# A nanobody against a ciliate dynein light chain

A lysine projects from a helix of this dynein light chain from Oligohymenophorea, near a strand and a proline-rich loop. Together they form the site for a 122-residue nanobody. All structures and binding outcomes described here come from computation, not measurement.

Target sequence: MDSGSEEEVQIPENTPPYKVRYQDMDTKLVKDVVRKAEELFEKYPLENNVAVELVQWVKNQPQFKIGEGQWQCIIGENFGCSLTFDAKVLVFFDLESNRKSILLFKSG

Starting nanobody: QVQLQESGGGLVQAGDSLRLSCTTSGSISSINIMGWFRQAPGEEREFGASINSDGLAFYADSVKGRFTISRDNAKNTVYLQMNSLKAEDTAVYYCAAHRGNSKFRPESIDYWGQGTQVTVSS

Folding the sequences together gives this model.
């Protein structure tokens, strides 16, 4: 039994539900990305537009001026990937609200 | 891969205090939720306490008001301060880590520690 959870007394975190597949990025930054991605999916029906807007957003945020290279983003469903270059600063996660997978990383 | 190492367990008397520590091998900043489960002989692992990257803590009813979880990101360490210990607190205490924001329960744990024994004698 889940005896340790009386959930009505828990204060939920303000980040949409997500699952991490791989993370080389500070969790506070990951949560910022998750929140922005959810917002963008509410505004843009096409995944390519969401990817473009997410990259533009992270490029303009001071907290994302980290690592070297250029931000890249891949969005889809049920995809895998293998990257053979030195990707730095990376998060690969699933949004539970829409089942989309987001890969955001710097390459250069 | 992250490795978790518990310390601070031992034998104490009822009413005593004890502080457990859990140190991560990598940066704790890549882990959202850290916490503690405990397991008495012949029982299943049960939730004790958790704390997320924003400092939000949750406790099992059996330990509320007696245990305090805290997180020191600079030291890559999570602490469990256990006050007013009772015989029923006797268990192996396991540090646990979860990268996402799923409910903190055994099925969602990405990394487990080896466990540290806490024994409370009356």
């Amino acid at each position: 039994m889940d005896s340790g959870s009386e959930e009505e007394v828990q204060i939920p975190e303000n980040t949409p539900p997500y699952k991490v597949r791989y993370q080389d990025m500070d969790t506070k930054l990951v949560k910022d990305v998750v929140r922005k991605a959810e917002e963008l999916f509410e505004k843009y029906p096409l995944e390519n537009n969401v990817a473009v807007e997410l990259v533009q957003w992270v490029k303009n945020q001071p907290q994302f001026k980290i690592g070297e290279g250029q931000w890249q983003c891949i969005i889809g469903e049920n995809f895998g990937c293998s990257l053979t270059f030195d990707a730095k600063v990376l998060v690969f996660f699933d949004l539970e609200s829409n089942r989309k997978s987001i890969l955001l990383f710097k390459s250069g | 891969q992250v490795q978790l190492q518990e310390s601070g367990g031992g034998l104490v008397q009822a009413g005593d205090s004890l502080r457990l520590s859990c140190t991560t091998s990598g940066s704790i900043s890549s882990i959202n939720i850290m916490g503690w489960f405990r397991q008495a002989p012949g029982e299943e692992r049960e939730f004790g306490a958790s704390i997320n990257s924003d400092g939000l803590a949750f406790y099992a009813d059996s330990v509320k008001g007696r245990f305090t979880i805290s997180r020191d990101n600079a030291k890559n360490t999570v602490y469990l301060q256990m006050n007013s210990l009772k015989a029923e607190d006797t268990a192996v205490y396991y540090c646990a880590a979860h990268r996402g924001n799923s409910k903190f329960r055994p099925e969602s744990i990405d990394y487990w520690g080896q466990g540290t024994q806490v024994t409370v004698s009356s």

Numbering runs sequentially along each chain, without an antibody numbering scheme. Substitutions are always in the nanobody's binding loops, CDR1 to CDR3. Each mutant is built from and compared with the incumbent, the best design so far.

## Contacts with the helix, strand and loop

What do Ser30Asn in CDR1 and Asn52Val in CDR2 do together? Ser30 has a backbone hydrogen bond to target Gln23, and Asn52 hydrogen-bonds to target Glu13.

Result: The mutant is predicted to bind far worse, with no reliable pose. Valine cannot replace the side-chain bond to Glu13, a possible cause, though the pair does not isolate it.

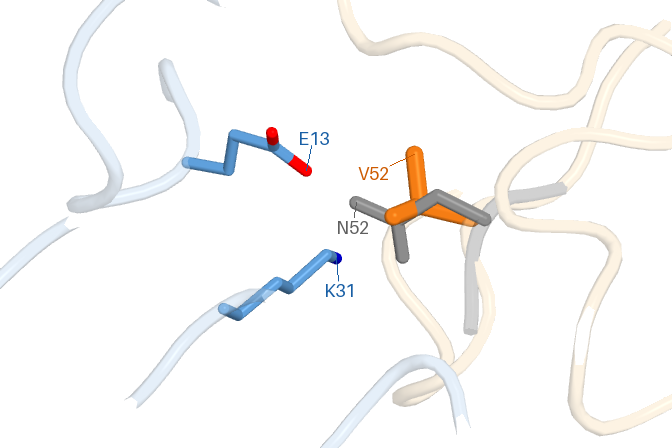
Asn52Val is overlaid on the earlier pose near Glu13 and Lys31, with the old side chain gray, the new one orange and target residues blue. Throughout, dashed lines are the polar contacts of just the one model drawn; a bond that most other predictions lack is treated as absent in the text.

How does Ile31Ser with Arg99Met fare? The backbone of Ile31 bonds to target Thr27, while Arg99 in CDR3 rests against target Val20.

Result: The modelled interaction gets much weaker, and the placement is uncertain. Serine retains the backbone groups, so lost isoleucine bulk or lost arginine polarity seems a likelier explanation.

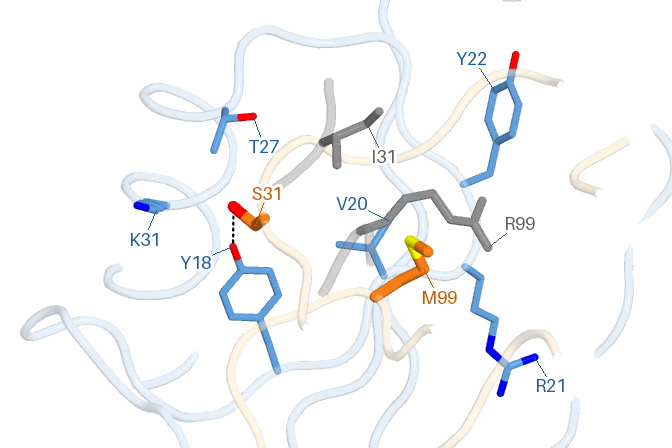
Arg99Met and Ile31Ser are shown with target Val20, Arg21, Thr27 and Lys31.

What follows from Asp54Asn and Gly100Asn? Asp54 forms a salt bridge with target Lys31 but lies near the like charge of Glu13. Gly100 grazes target Tyr18 and Val20.

Result: The pair is expected to hurt greatly, and no dependable complex emerges. Losing the salt bridge may outweigh any relief from repulsion, or a side chain at 100 may crowd the loop.

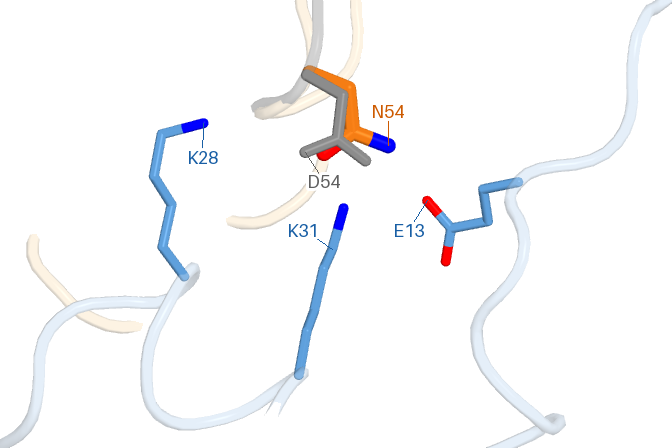
Asp54Asn is overlaid near target Glu13, Lys28 and Lys31.

What if Asp54Val accompanies Arg99Pro? The original residues supply the bridge to target Lys31 and packing against target Val20.

Result: This is computed to be highly unfavorable, without a credible pose. Valine removes the charge and proline restricts the CDR3 backbone, so either could be responsible. The starting design remains the incumbent.

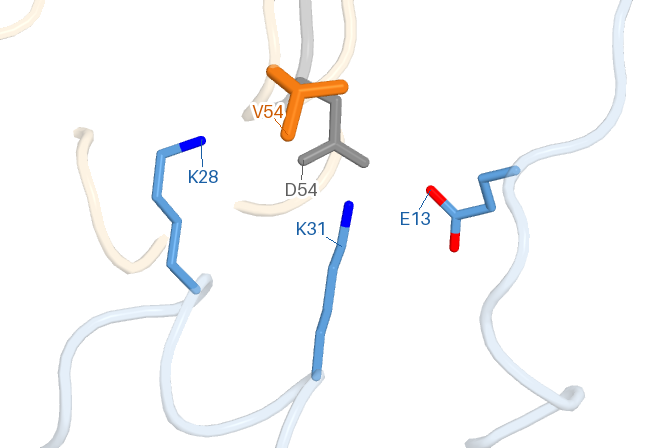
Asp54Val is overlaid beside target Glu13, Lys28 and Lys31.

## The edges of CDR1 and CDR3

How do Ser30Ala and Ser102Leu affect the complex? Ser30 has its backbone bond to target Gln23, and Ser102 only brushes target Lys19 and Glu96.

Result: The mutant is predicted to bind far more weakly and has no settled placement. The old contacts do not readily explain this, although leucine may be poorly suited to those charged neighbors.

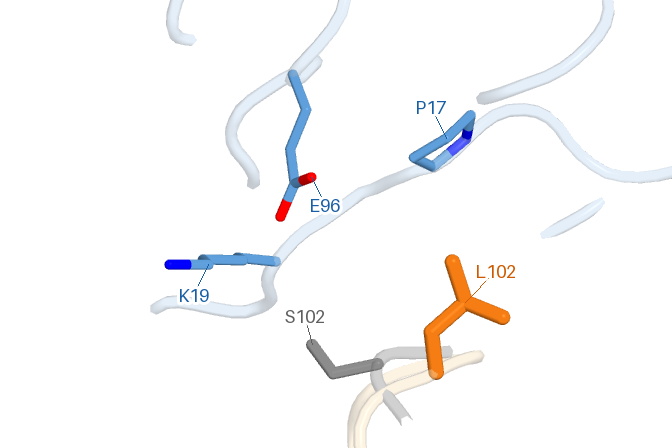
Ser102Leu is overlaid near target Pro17, Lys19 and Glu96.

What happens when Ser29Leu is paired with Ser30Asn? The serines make backbone hydrogen bonds with target Thr27 and Gln23, respectively.

Result: The modelled interaction gets stronger, and this mutant becomes the incumbent. The backbone bonds survive, Leu29 packs against target Asp26, and Asn30 lies against Gln23 while bonding to the backbone of target Met25. The larger side chains probably extend an already anchored contact. Elsewhere, Phe58 trades target Gln10 for Ile11, Lys103 meets Gln10, and Arg105 gains a salt bridge to target Glu8. Since Asn30 is tolerated here, suspicion for the first mutant's loss falls more on Val52.

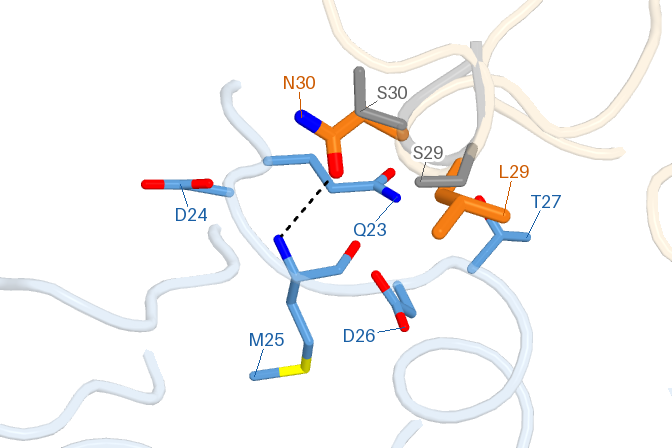
Ser29Leu and Ser30Asn are shown along target Gln23, Met25, Asp26 and Thr27.

## The amino-terminal loop and its neighbors

What is the effect of Phe58Tyr with Ser102Tyr? Phe58 in CDR2 lies against target Val9, Ile11 and Pro12, while Ser102 scarcely reaches target Glu96.

Result: The substitutions are expected to hurt badly, and the pose is unreliable. A hydroxyl may sit poorly in the nonpolar patch, or a ring may be too large at 102.

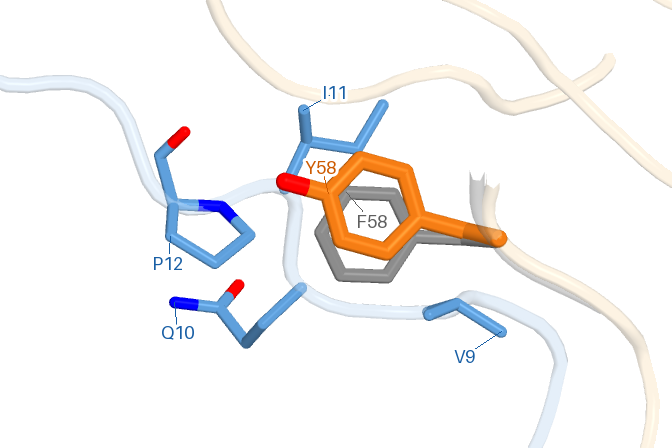
Phe58Tyr is overlaid beside target Val9, Gln10, Ile11 and Pro12.

How does Asn101Trp with Arg105Ala compare? Asn101 bonds to the target backbone at Thr15, Pro16 and Tyr18 and packs against Glu13, Pro17 and Tyr18. Arg105 forms a salt bridge with target Glu8.

Result: Predicted binding is much worse, with no trustworthy arrangement. Tryptophan is unlikely to reproduce the compact amide's hydrogen bonds, and alanine cannot keep the bridge.

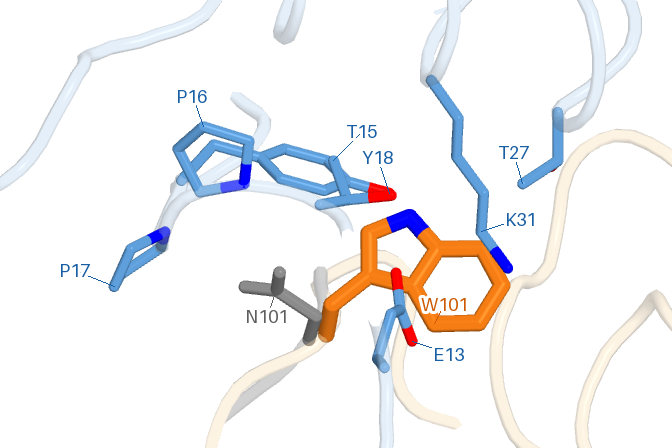
Asn101Trp is overlaid among target Glu13, Thr15, Pro16, Pro17 and Tyr18.

What do Asp54Glu and Phe58Leu produce? Asp54 pairs with target Lys31, and Phe58 covers target Val9, Ile11 and Pro12.

Result: The combination is computed to be strongly unfavorable, and no convincing pose forms. Charge and nonpolar character are both conserved, so the acid's reach or the ring's shape may matter.

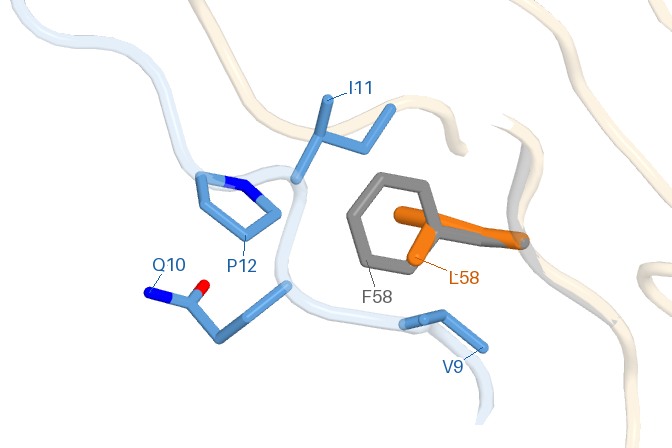
Phe58Leu is overlaid against target Val9, Ile11 and Pro12.

What about Tyr59Lys with Gly100Pro? Tyr59 in CDR2 skims target Val9, and Gly100 lightly meets target Tyr18 and Val20.

Result: The modelled interaction gets far weaker and the placement is unresolved. Such light contacts explain little. Both replacements of Gly100 accompany large losses, so the loop may need glycine's flexibility or small size.

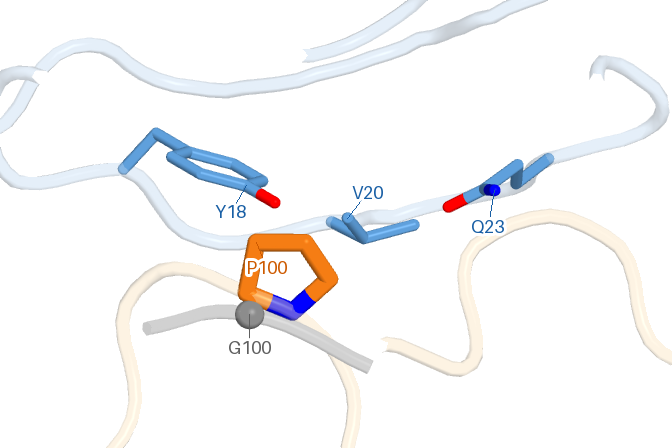
Gly100Pro is overlaid near target Tyr18, Val20 and Gln23.

## Polar contacts across the site

How do Asn32Tyr and Lys103His fare? Asn32 in CDR1 rests on target Thr27 and hydrogen-bonds to Lys31. Lys103 lies along target Glu8 and Gln10, with a salt bridge to Glu8.

Result: Much weaker binding is predicted, with no reliable pose. Tyrosine could crowd the helix, while the shorter, mostly neutral histidine is a poor substitute in a salt bridge.

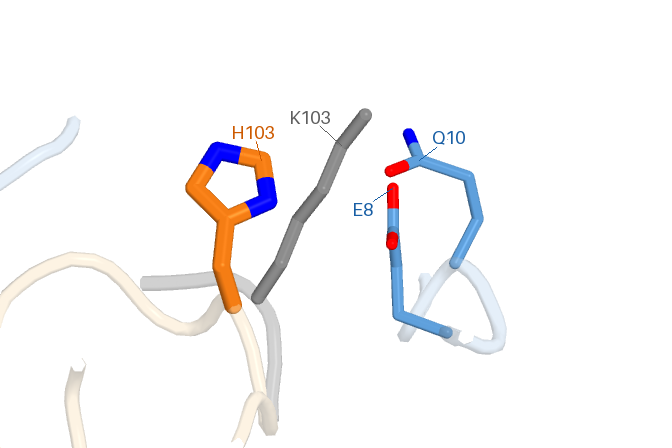
Lys103His is overlaid beside target Glu8 and Gln10.

What happens when Asn30Gln accompanies Asn101Trp? Asn30 contacts target Gln23 and the Met25 backbone, and Asn101 bonds to the target backbone at Thr15, Pro16 and Tyr18.

Result: This pair is expected to hurt severely, leaving the pose in doubt. Trp101 is common to two large losses, which suggests that asparagine's fit matters, although glutamine could also overreach at 30.

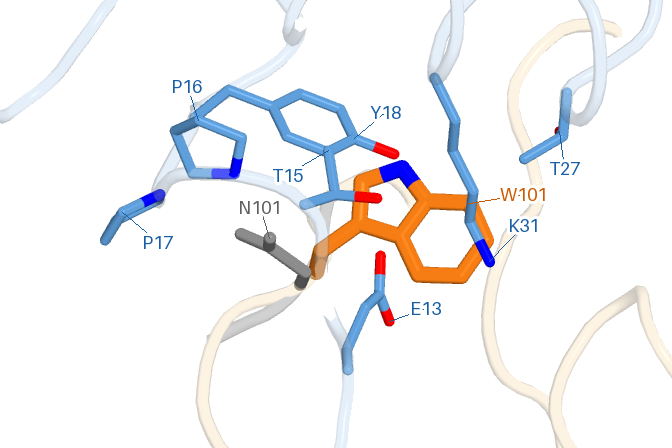
Asn101Trp is overlaid near target Thr15, Pro16, Pro17 and Tyr18.

What comes of Asn52His and Ser102Asp? In this incumbent, Asn52 only grazes target Ile11, Pro12, Glu13 and Lys31, and Ser102 is marginally in touch with target Glu96.

Result: The mutant is predicted to bind far worse and cannot be placed with confidence. Histidine may fit awkwardly between loop and helix, or aspartate may be repelled by Glu96.

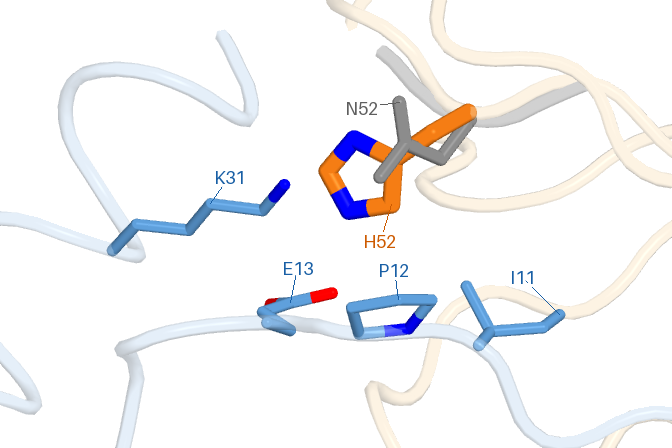
Asn52His is overlaid among target Ile11, Pro12, Glu13 and Lys31.

What do Ser53Asp and Ala57Lys do in CDR2? Ser53 packs against target Thr27 and hydrogen-bonds to Lys31, while Ala57 has no consistent target contact.

Result: The mutant is predicted to bind more tightly and becomes the incumbent. Asp53 stays against Thr27 and forms salt bridges with target Lys28 and Lys31, and Lys57 makes a backbone hydrogen bond to target Gln10. The pose shifts, taking Phe58 off target Val9 and Ile11 and Lys103 off Gln10. Matching the helix's positive charge is a plausible reason for the gain, but neither substitution is tested alone.

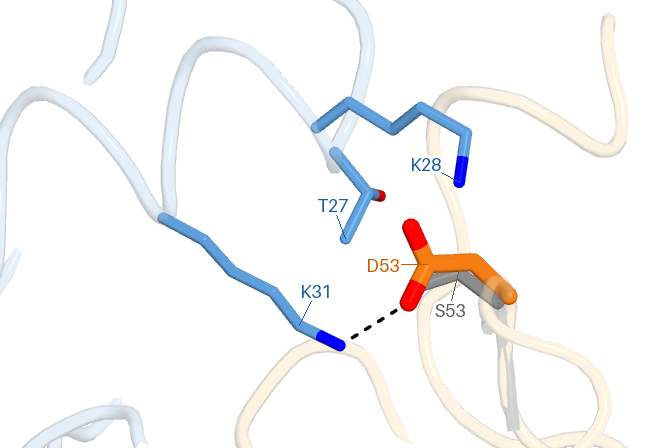
Ser53Asp is shown with target Thr27, Lys28 and Lys31, the old nanobody overlaid on the new pose.

## The strand and its flanks

How does Asn30Tyr with Ser102Thr compare? Asn30 now contributes a backbone bond to target Gln23, and Ser102 has no lasting contact.

Result: The modelled interaction gets much weaker. Tyr30 packs against target Met25 in place of the Gln23 bond, while Thr102 touches target Lys19 and Glu96 and makes a backbone bond to Gln10. In the shifted pose, Asn32, Arg99 and Phe104 gain contacts with target Tyr18, Val20 and Val9, respectively. However, Leu29 loses its packing on target Asp26 and its backbone-to-backbone bond with Thr27, and Asn32 leaves Thr27. The ring may be levering CDR1 off the helix.

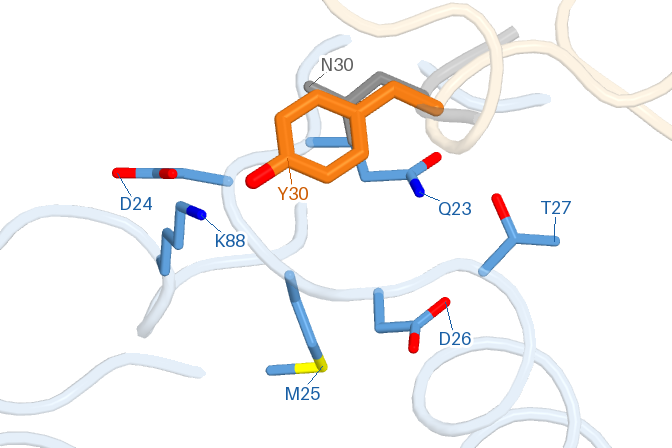
Asn30Tyr is shown with target Gln23, Met25, Asp26 and Thr27.

What if Ser102Thr is paired with Pro106Asp in CDR3? Neither original residue touches the target consistently.

Result: Predicted binding is essentially unchanged, so the incumbent stays. Thr102 packs against target Lys19 and Glu96, and Asp106 has no steady partner. Phe58 gains packing on target Val9 and Pro12, and Lys103 on Gln10, without evident benefit. Threonine's tolerance here points to Tyr30 as the likelier cause of the preceding loss.

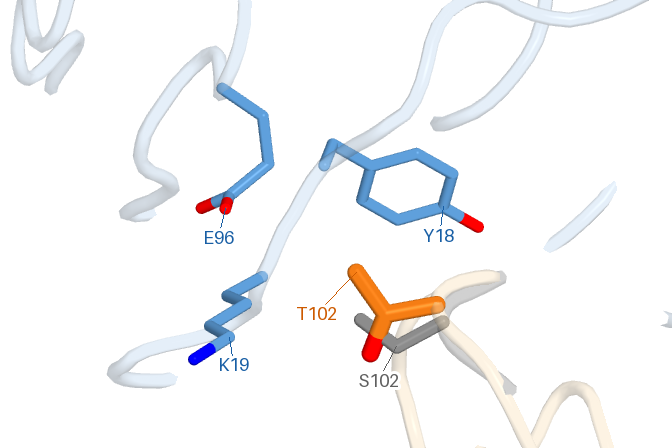
Ser102Thr is shown with target Tyr18, Lys19 and Glu96, the old nanobody overlaid on the new pose.

## The whole interface

The best design carries Ser29Leu, Ser30Asn, Ser53Asp and Ala57Lys. It is predicted to bind far better than the starting nanobody, with moderate confidence in the modelled interface.

Final nanobody: QVQLQESGGGLVQAGDSLRLSCTTSGSILNINIMGWFRQAPGEEREFGASINDDGLKFYADSVKGRFTISRDNAKNTVYLQMNSLKAEDTAVYYCAAHRGNSKFRPESIDYWGQGTQVTVSS

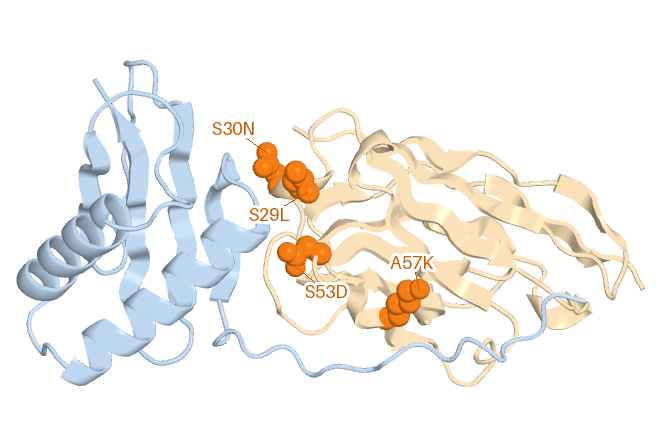
The final complex has the target in pale blue, the nanobody in pale orange and the changed side chains as orange spheres.

At the helix, the predictions favor short acids at nanobody positions 53 and 54, facing target Lys28 and Lys31, with Asn32 bonding to Lys31. They favor leucine at 29 against target Asp26 and asparagine at 30, preserving backbone bonds to target Thr27 and Gln23.

Along the loop and strand, the favored design uses compact amides: Asn52 bonds to target Glu13, and Asn101 to Glu13 and the backbone of Thr15, Pro16 and Tyr18. Nonpolar Leu56 covers target Gln10, Ile11 and Pro12, Lys57 makes a backbone bond to Gln10, and the long, polar Arg99 reaches the backbone of target Val20 and Arg21.

The predictions argue against bulky rings at 30, 32 and 101, against replacing Asn52, Asp54, Phe58, Arg99 or Gly100, and against going beyond serine or threonine at 102. These cautions come from paired substitutions, so each single position remains less certain than the overall pattern.